Engineer: The target is a putative quinol monooxygenase from Mangrovibacterium: MINVIATFAVLKEQTDCFLELAEELVNETVKEAGCIEYELIRDQDSRSVFIMVEKWESKEHLDSHSNSDHFRRIIPQISKLVEQEITVRVCNKVF

The starting antibody Fv, numbered sequentially along each chain, is: VH: DVQLQESGPSLVKPSQTLSLTCSVTGDSGTSNYWSWIRKFPGNRLEYMGYVIFGSIIYYNPSLKSRISITRDTSKNQYYLDLNSVTTEDTATYYCANFLLKYWGQGTLVTVSA VL: DIVLTQSPATLSVTPGNSVSLSCRASQSVDDFLHWYQQKSHESPRLLIKYASRRDSGIPSRFSGSGSGTDFTLSINSVETEDFGMYFCQQLSVDHNTFGGGTKLEIK

In silico complex, binder last:
């Protein structure tokens, strides 16, 4: 089981565009085999900061996600809407 | 603090393949967003393409038949291959991140018989 | 392709004076336009992102304005370290493009 945290520091003027793209990404990703969780949450204080909280059955499922048509189409578009590159942490559950 | 460094030959003969490596070091949350850019004599910049997560690839249409951008999945290295070069491919080649904030120092490649 | 036309090609200025550099896009790029400085033997340096946002550590004498198709980089009270090439770059579509550059040189 693989946990992933992806952080998006979105340009304030681009938040609506980001949310449209992120919603499409979530809707397609939850259909993927091995996708256990794929949820976008927002920092309460830094309103332009968003976090994708992900859980995948295996490394192979996460790799398949990274090669999916929706990932490959949407991620370059989202990557233009952030002040810095998307940060990704691949984690193991401790408890 | 991301650091990028280009490496490869400084002289390539016409019709050969130009091959360059971008080595990435430093602390970054993601090392998955890389671009290649070149600067011709006369100061014209050309965006060549990018790779994201090693699998999302874009090539400048003017180069699409000749260019390949790849990643070594076991290393923080990205590769540029440009086939069938001519003297018009003489340029300084840069690797950079996707948003073009972090740039390598550049490497001059001369294509000459 | 989106063509970026920078003018003038060369701008001569006495240090202490102010200048404006123009970048015109062949179609709207909204705010997706960056400005770079490149001095001799150096890599490009990001100055202004998204038309008007100075990057971290860029002196306040640099400012950007415009949206859509017409963009301006302004340098108030040019200093000797400011001479070099200036490029605009659009990222509104996958095929990123650069302007032809403006050379800022001492008068």

Analyst: All structures and outcomes here are model predictions, untested by experiment.

Engineer: Is heavy Phe53Tyr something I'd regret ordering?

Analyst: Probably; predicted binding gets far worse. Heavy Phe53, in CDR-H2, rests against a hydrophobic patch formed by target Phe71, Ile75 and Val88. Tyrosine adds a hydroxyl that may be costly to bury there, though the variant has no reliable pose to confirm this.

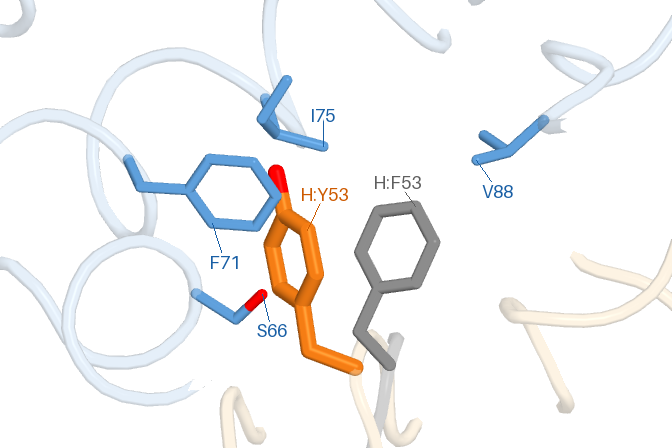
Heavy Phe53Tyr laid onto the earlier pose near target Phe71, Ile75 and Val88, with the old side chain gray, the new one orange and target residues blue. In every panel, a dashed line is a polar contact in that particular model; the text counts only contacts that most of the models share.

Engineer: Can I order heavy Gly29Phe/Tyr50Trp/Phe98Val without worrying about losing binding?

Analyst: No, predicted binding drops sharply. In the incumbent, heavy Gly29 has no steady contact and heavy Tyr50 grazes target Pro76. Heavy Phe98, in CDR-H3, lies against target Ser79 and Lys80 while its backbone hydrogen-bonds to target Glu85. The variant cannot be placed confidently, and no single mutation can be blamed.

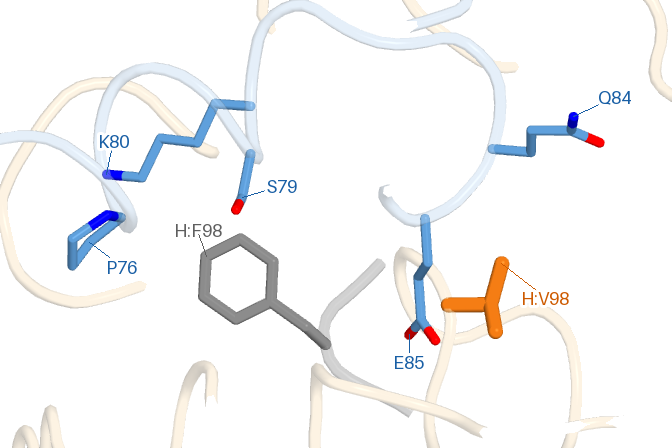
Heavy Phe98Val laid onto the earlier pose near target Ser79, Lys80 and Glu85.

Engineer: Would heavy Phe98Leu/light Tyr50Gly give me a better binder than I have now?

Analyst: No, a far worse one is predicted, with an uncertain pose. Light Tyr50, in CDR-L2, contacts target Leu11 and hydrogen-bonds to the backbone of target Lys80. Glycine has no side chain for either job, a plausible cost, but this trial cannot separate it from the heavy-chain mutation.

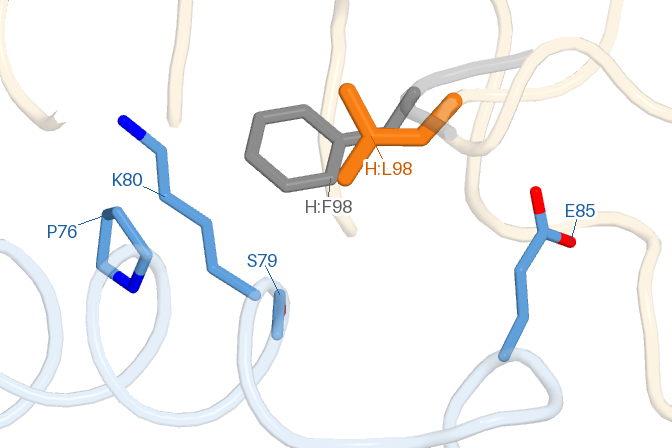
Heavy Phe98Leu with target Pro76, Ser79, Lys80 and Glu85.

Engineer: What does heavy Ile52Val/heavy Leu99His/light Phe32Tyr do to affinity?

Analyst: It reduces predicted affinity. Heavy Ile52 sits against target Pro76, heavy Leu99 skims the target around Ser79 to Glu83, and light Phe32 meets target Leu81. Trimming the first and making the others more polar may weaken hydrophobic packing, but there is no dependable pose to show which matters.

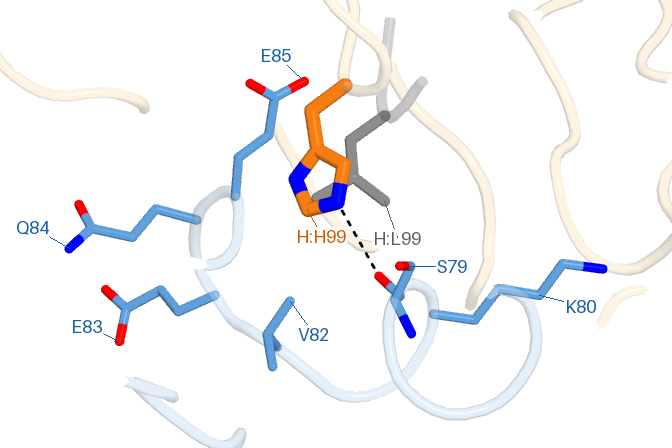
Heavy Leu99His with target Ser79, Lys80, Val82 and Glu83.

Engineer: Would I regret ordering heavy Ile56Trp?

Analyst: Probably; computed binding is much weaker. Heavy Ile56, in CDR-H2, nestles against the target's helical residues Phe71, Arg72, Ile75 and Pro76. The variant finds no convincing pose, and I infer that tryptophan is too bulky for this spot.

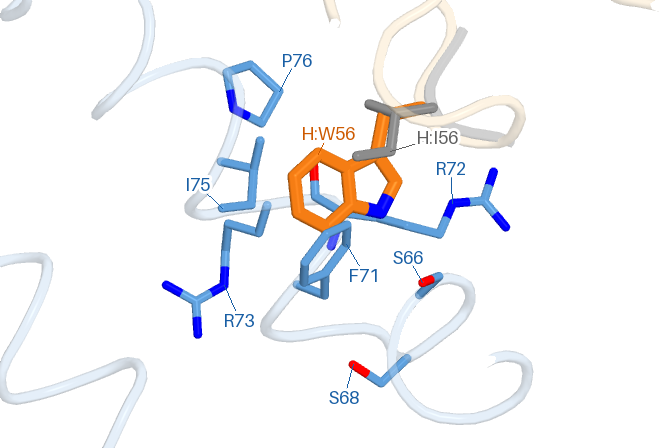
Heavy Ile56Trp laid onto the earlier pose near target Phe71, Arg72, Ile75 and Pro76.

Engineer: Can I order heavy Ile56Ser/light Ser92Gly without losing binding?

Analyst: No, a large loss is predicted, and the pose is unresolved. Small, polar serine probably cannot replace isoleucine's packing on the helix. Light Ser92 only brushes target Lys80, but glycine could loosen CDR-L3, so either mutation may contribute.

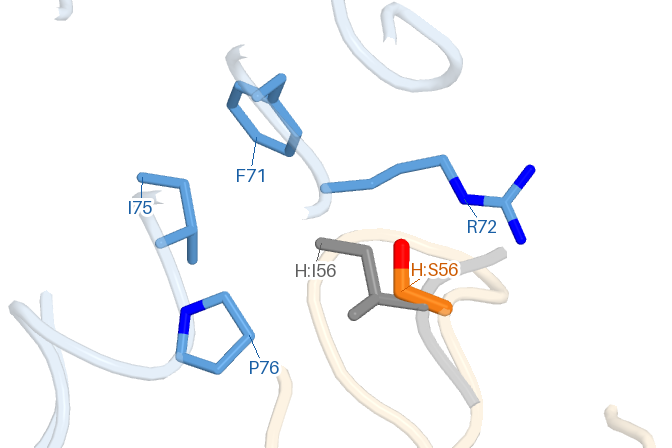
Heavy Ile56Ser laid onto the earlier pose near target Phe71, Arg72, Ile75 and Pro76.

Engineer: Would ordering heavy Tyr33Phe/Ser55Asp give me a better binder?

Analyst: No, the prediction is a worse binder. Heavy Tyr33, in CDR-H1, leans on target Glu85 and Ile86. Heavy Ser55 hydrogen-bonds to the backbone of target Ser66 and, through its own backbone, to target Arg72. Both mutations remove a hydroxyl, and aspartate adds a charge. Losing serine's hydrogen-bond donor might matter, but the new contacts are too uncertain to tell.

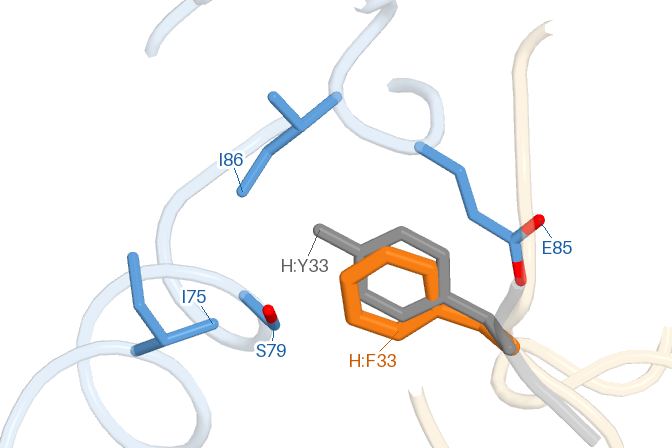
Heavy Tyr33Phe with target Ile75, Ser79, Glu85 and Ile86.

Engineer: What does heavy Phe98Ser do to affinity?

Analyst: It leaves predicted affinity about the same, so the starting design remains the incumbent. Serine gives up the packing on target Ser79 and Lys80 and the backbone bond to target Glu85, which it now hardly reaches. Heavy Asn97 also loses its bond to that glutamate, but the backbones of heavy Asn32 and Tyr33 pick it up. Heavy Phe53 replaces heavy Tyr33 against target Ile86. These shifts may compensate, suggesting that removing this ring does not by itself explain the earlier losses.

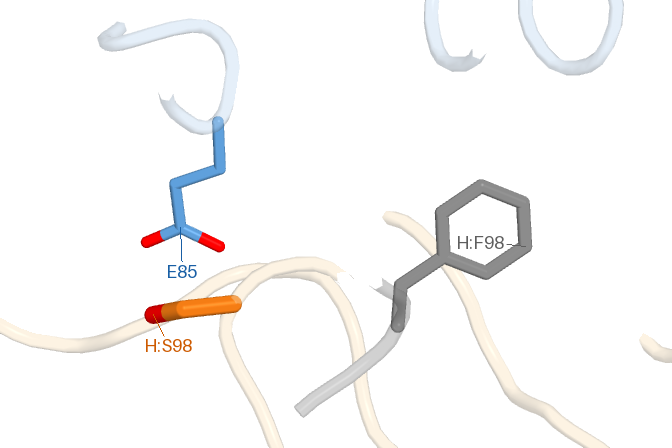
Heavy Phe98Ser near target Glu85, with the old binder laid onto the new pose.

Engineer: Is light Asp31Asn something I'd regret ordering?

Analyst: No, it improves predicted binding and becomes the incumbent. The aspartate, in CDR-L1, has no steady contact, whereas asparagine hydrogen-bonds to target Gln14. Target Lys80 also gains packing from light Phe32 and a bond from the backbone of light Ser92. The amide's ability to donate a hydrogen bond probably helps, as may removing a negative charge near target Glu13.

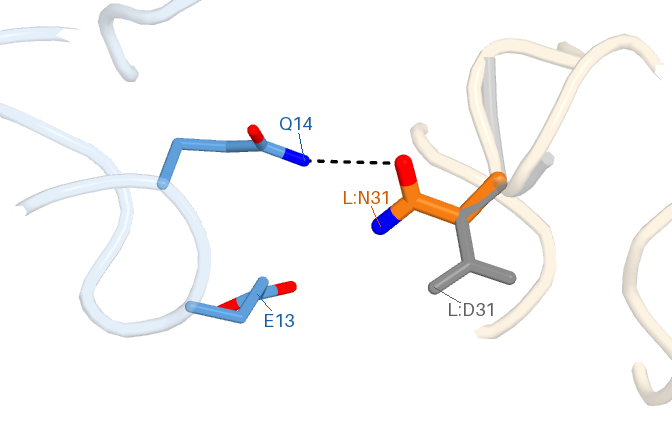
Light Asp31Asn with target Glu13 and Gln14.

Engineer: Can I add light Phe32Leu/Arg53Lys/Ser92Glu without worrying about binding?

Analyst: No, binding is expected to drop. Light Phe32 covers target Lys80 and Leu81, while leucine only grazes the former. Light Lys53 keeps arginine's salt bridge to target Glu13 but loses its packing on target Leu11. Light Glu92 retains the backbone bond to target Lys80, and heavy Phe98 loses its own to target Glu85. Thinner packing is a plausible cause, though no mutation is isolated.

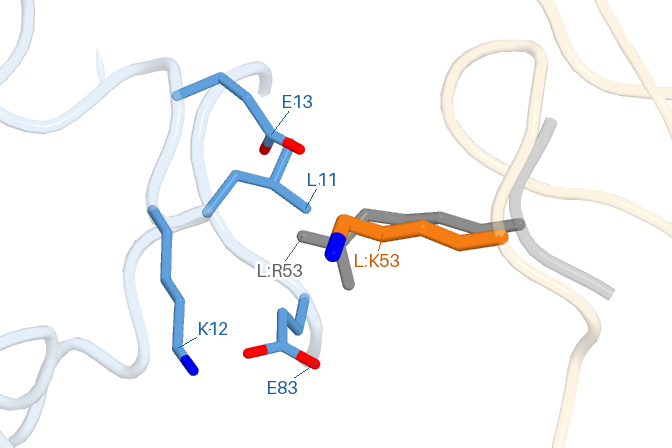
Light Arg53Lys with target Leu11, Glu13 and Glu83.

Engineer: Would light Leu91Asn/Asn96Asp give me a better binder than I have now?

Analyst: Yes, a better one is predicted, and both mutations join light Asp31Asn in the incumbent. Their own contacts don't explain it: before and after, light position 91 only brushes target Lys80 and light position 96 has no steady contact. Elsewhere, the backbones of heavy Asn32 and Tyr33 take over target Glu85 from heavy Asn97, heavy Phe98 gains target Val82, and heavy Tyr33 leaves target Ile86. These CDR-L3 mutations may act indirectly, by adjusting how the heavy loops sit.

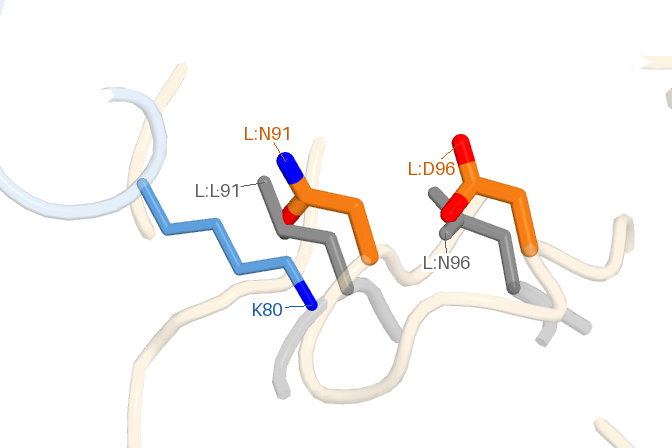
Light Leu91Asn/Asn96Asp with target Lys80.

Engineer: What does heavy Ile56Val do to affinity?

Analyst: It lowers modelled affinity. Valine makes a backbone bond to target Arg72 but gives up isoleucine's broad packing on the helix. Heavy Ile52 and Ile57 take up some of that surface, while heavy Phe53 loses target Ile75 and heavy Ser55 loses its bond to target Arg72. With tryptophan also disfavored, this site seems to need a closely matched size and shape.

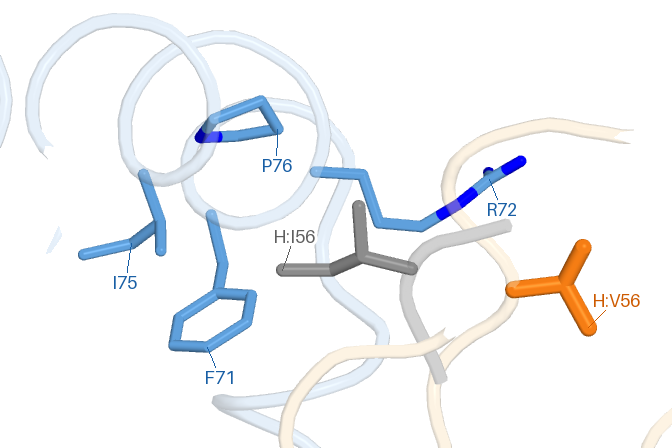
Heavy Ile56Val with target Phe71, Arg72, Ile75 and Pro76.

Engineer: Would I regret ordering heavy Gly29Lys?

Analyst: Not really; predicted binding is essentially unchanged, and the incumbent stays. Neither residue makes lasting contact with the target from this CDR-H1 position, so the added charge apparently finds no partner.

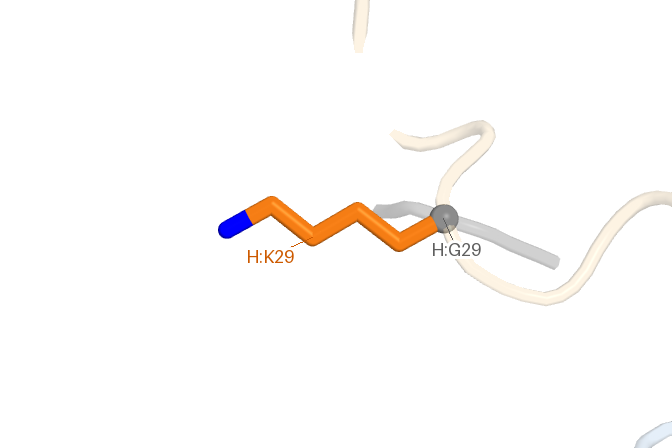
Heavy Gly29Lys, with no target residue close enough to draw.

Engineer: Can I order heavy Phe53Leu without losing binding?

Analyst: No, computed binding falls. Leucine still meets target Phe71 but no longer reaches target Ile75 or Val88. Packing also disappears between heavy Tyr33 and target Glu85, and between light Arg53 and target Leu11. New hydrogen bonds, from heavy Asn32 to target Ile86 and light Val93 to target Lys80, apparently don't compensate. Taken with the tyrosine trial, this suggests the patch prefers a broad, wholly nonpolar ring.

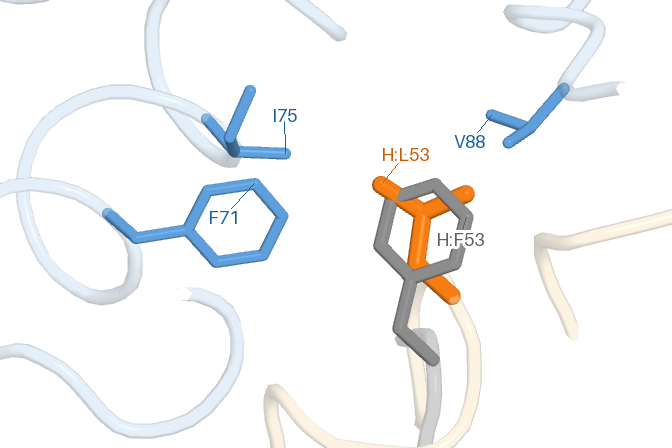
Heavy Phe53Leu with target Phe71, Ile75 and Val88.

Engineer: Would ordering heavy Asn32Arg give me a better binder?

Analyst: No, it is predicted to be far worse. Heavy Asn32 bonds to target Glu85 through its backbone, while arginine makes only glancing contact despite its opposite charge. Light Phe32 gains packing on target Leu81, and light Val93 a backbone bond to target Lys80. In these surroundings, the longer side chain may disturb the CDR-H1 backbone.

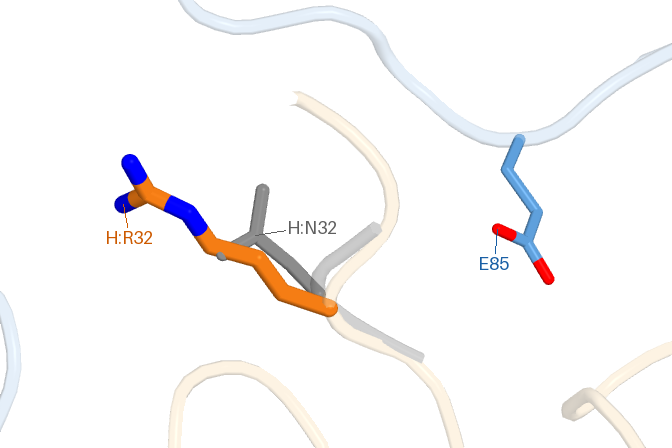
Heavy Asn32Arg with target Glu85.

Engineer: What does heavy Asn32Arg/heavy Trp34Val/light Phe32Met do to affinity?

Analyst: It raises predicted affinity, and all three mutations enter the incumbent. Here heavy Arg32 keeps the backbone bond to target Glu85, and heavy Ser31 gains a backbone-to-backbone bond with target Ile86. Heavy position 34 has no steady target contact either way, and light Met32 lies against target Lys80 as phenylalanine does. Since arginine alone is harmful, one or both companions must matter. Perhaps the smaller valine lets CDR-H1 settle differently, but its effect is not isolated.

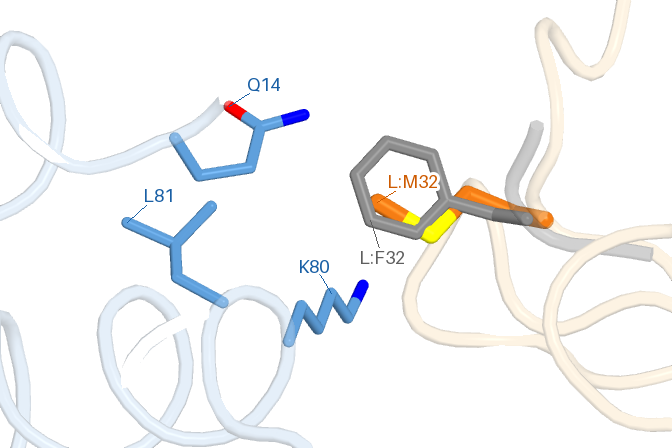
Light Phe32Met with target Gln14, Lys80 and Leu81.

Engineer: Which design is best overall?

Analyst: The one carrying heavy Asn32Arg/Trp34Val and light Asp31Asn/Phe32Met/Leu91Asn/Asn96Asp. It is predicted to bind far better than the start, with a confidently modelled interface.

Its sequence is: VH: DVQLQESGPSLVKPSQTLSLTCSVTGDSGTSRYVSWIRKFPGNRLEYMGYVIFGSIIYYNPSLKSRISITRDTSKNQYYLDLNSVTTEDTATYYCANFLLKYWGQGTLVTVSA VL: DIVLTQSPATLSVTPGNSVSLSCRASQSVDNMLHWYQQKSHESPRLLIKYASRRDSGIPSRFSGSGSGTDFTLSINSVETEDFGMYFCQQNSVDHDTFGGGTKLEIK

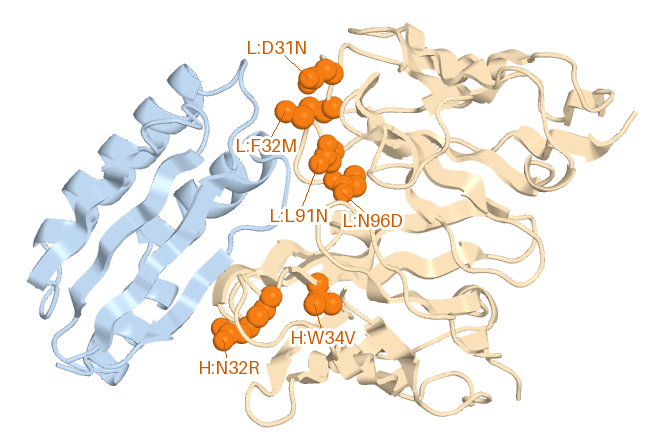
The whole final complex, with the target pale blue, the binder pale orange and side chains that differ from the start as orange spheres.

Engineer: What does this target want from a binder?

Analyst: The predictions favor closely fitted hydrophobic side chains in CDR-H2: heavy Phe53 on target Phe71, Ile75 and Val88, and heavy Ile56 along the target helix from Phe71 to Pro76. At the target's Glu85 and Ile86 loop, they favor backbone hydrogen bonds from heavy positions 31 to 33, where loop shape seems to count for more than charge. Heavy Asp27 even remains close to that glutamate, a possible repulsion. Heavy Phe98 packs nearby, though serine is tolerated there in the starting design.

On the light chain, the favored design surrounds target Lys80 with nonpolar packing from Met32, a backbone bond from Asn91 and a salt bridge from Asp94. Light Tyr50 and Arg53 cover target Leu11, with the arginine now paired to target Glu83, and a neutral amide is preferred to an acid at light position 31.

The predictions argue against adding a hydroxyl or removing the ring at heavy position 53, resizing heavy Ile56, or introducing heavy Arg32 alone. They also favor judging mutations in combination, since one that hurts by itself can belong to a better design.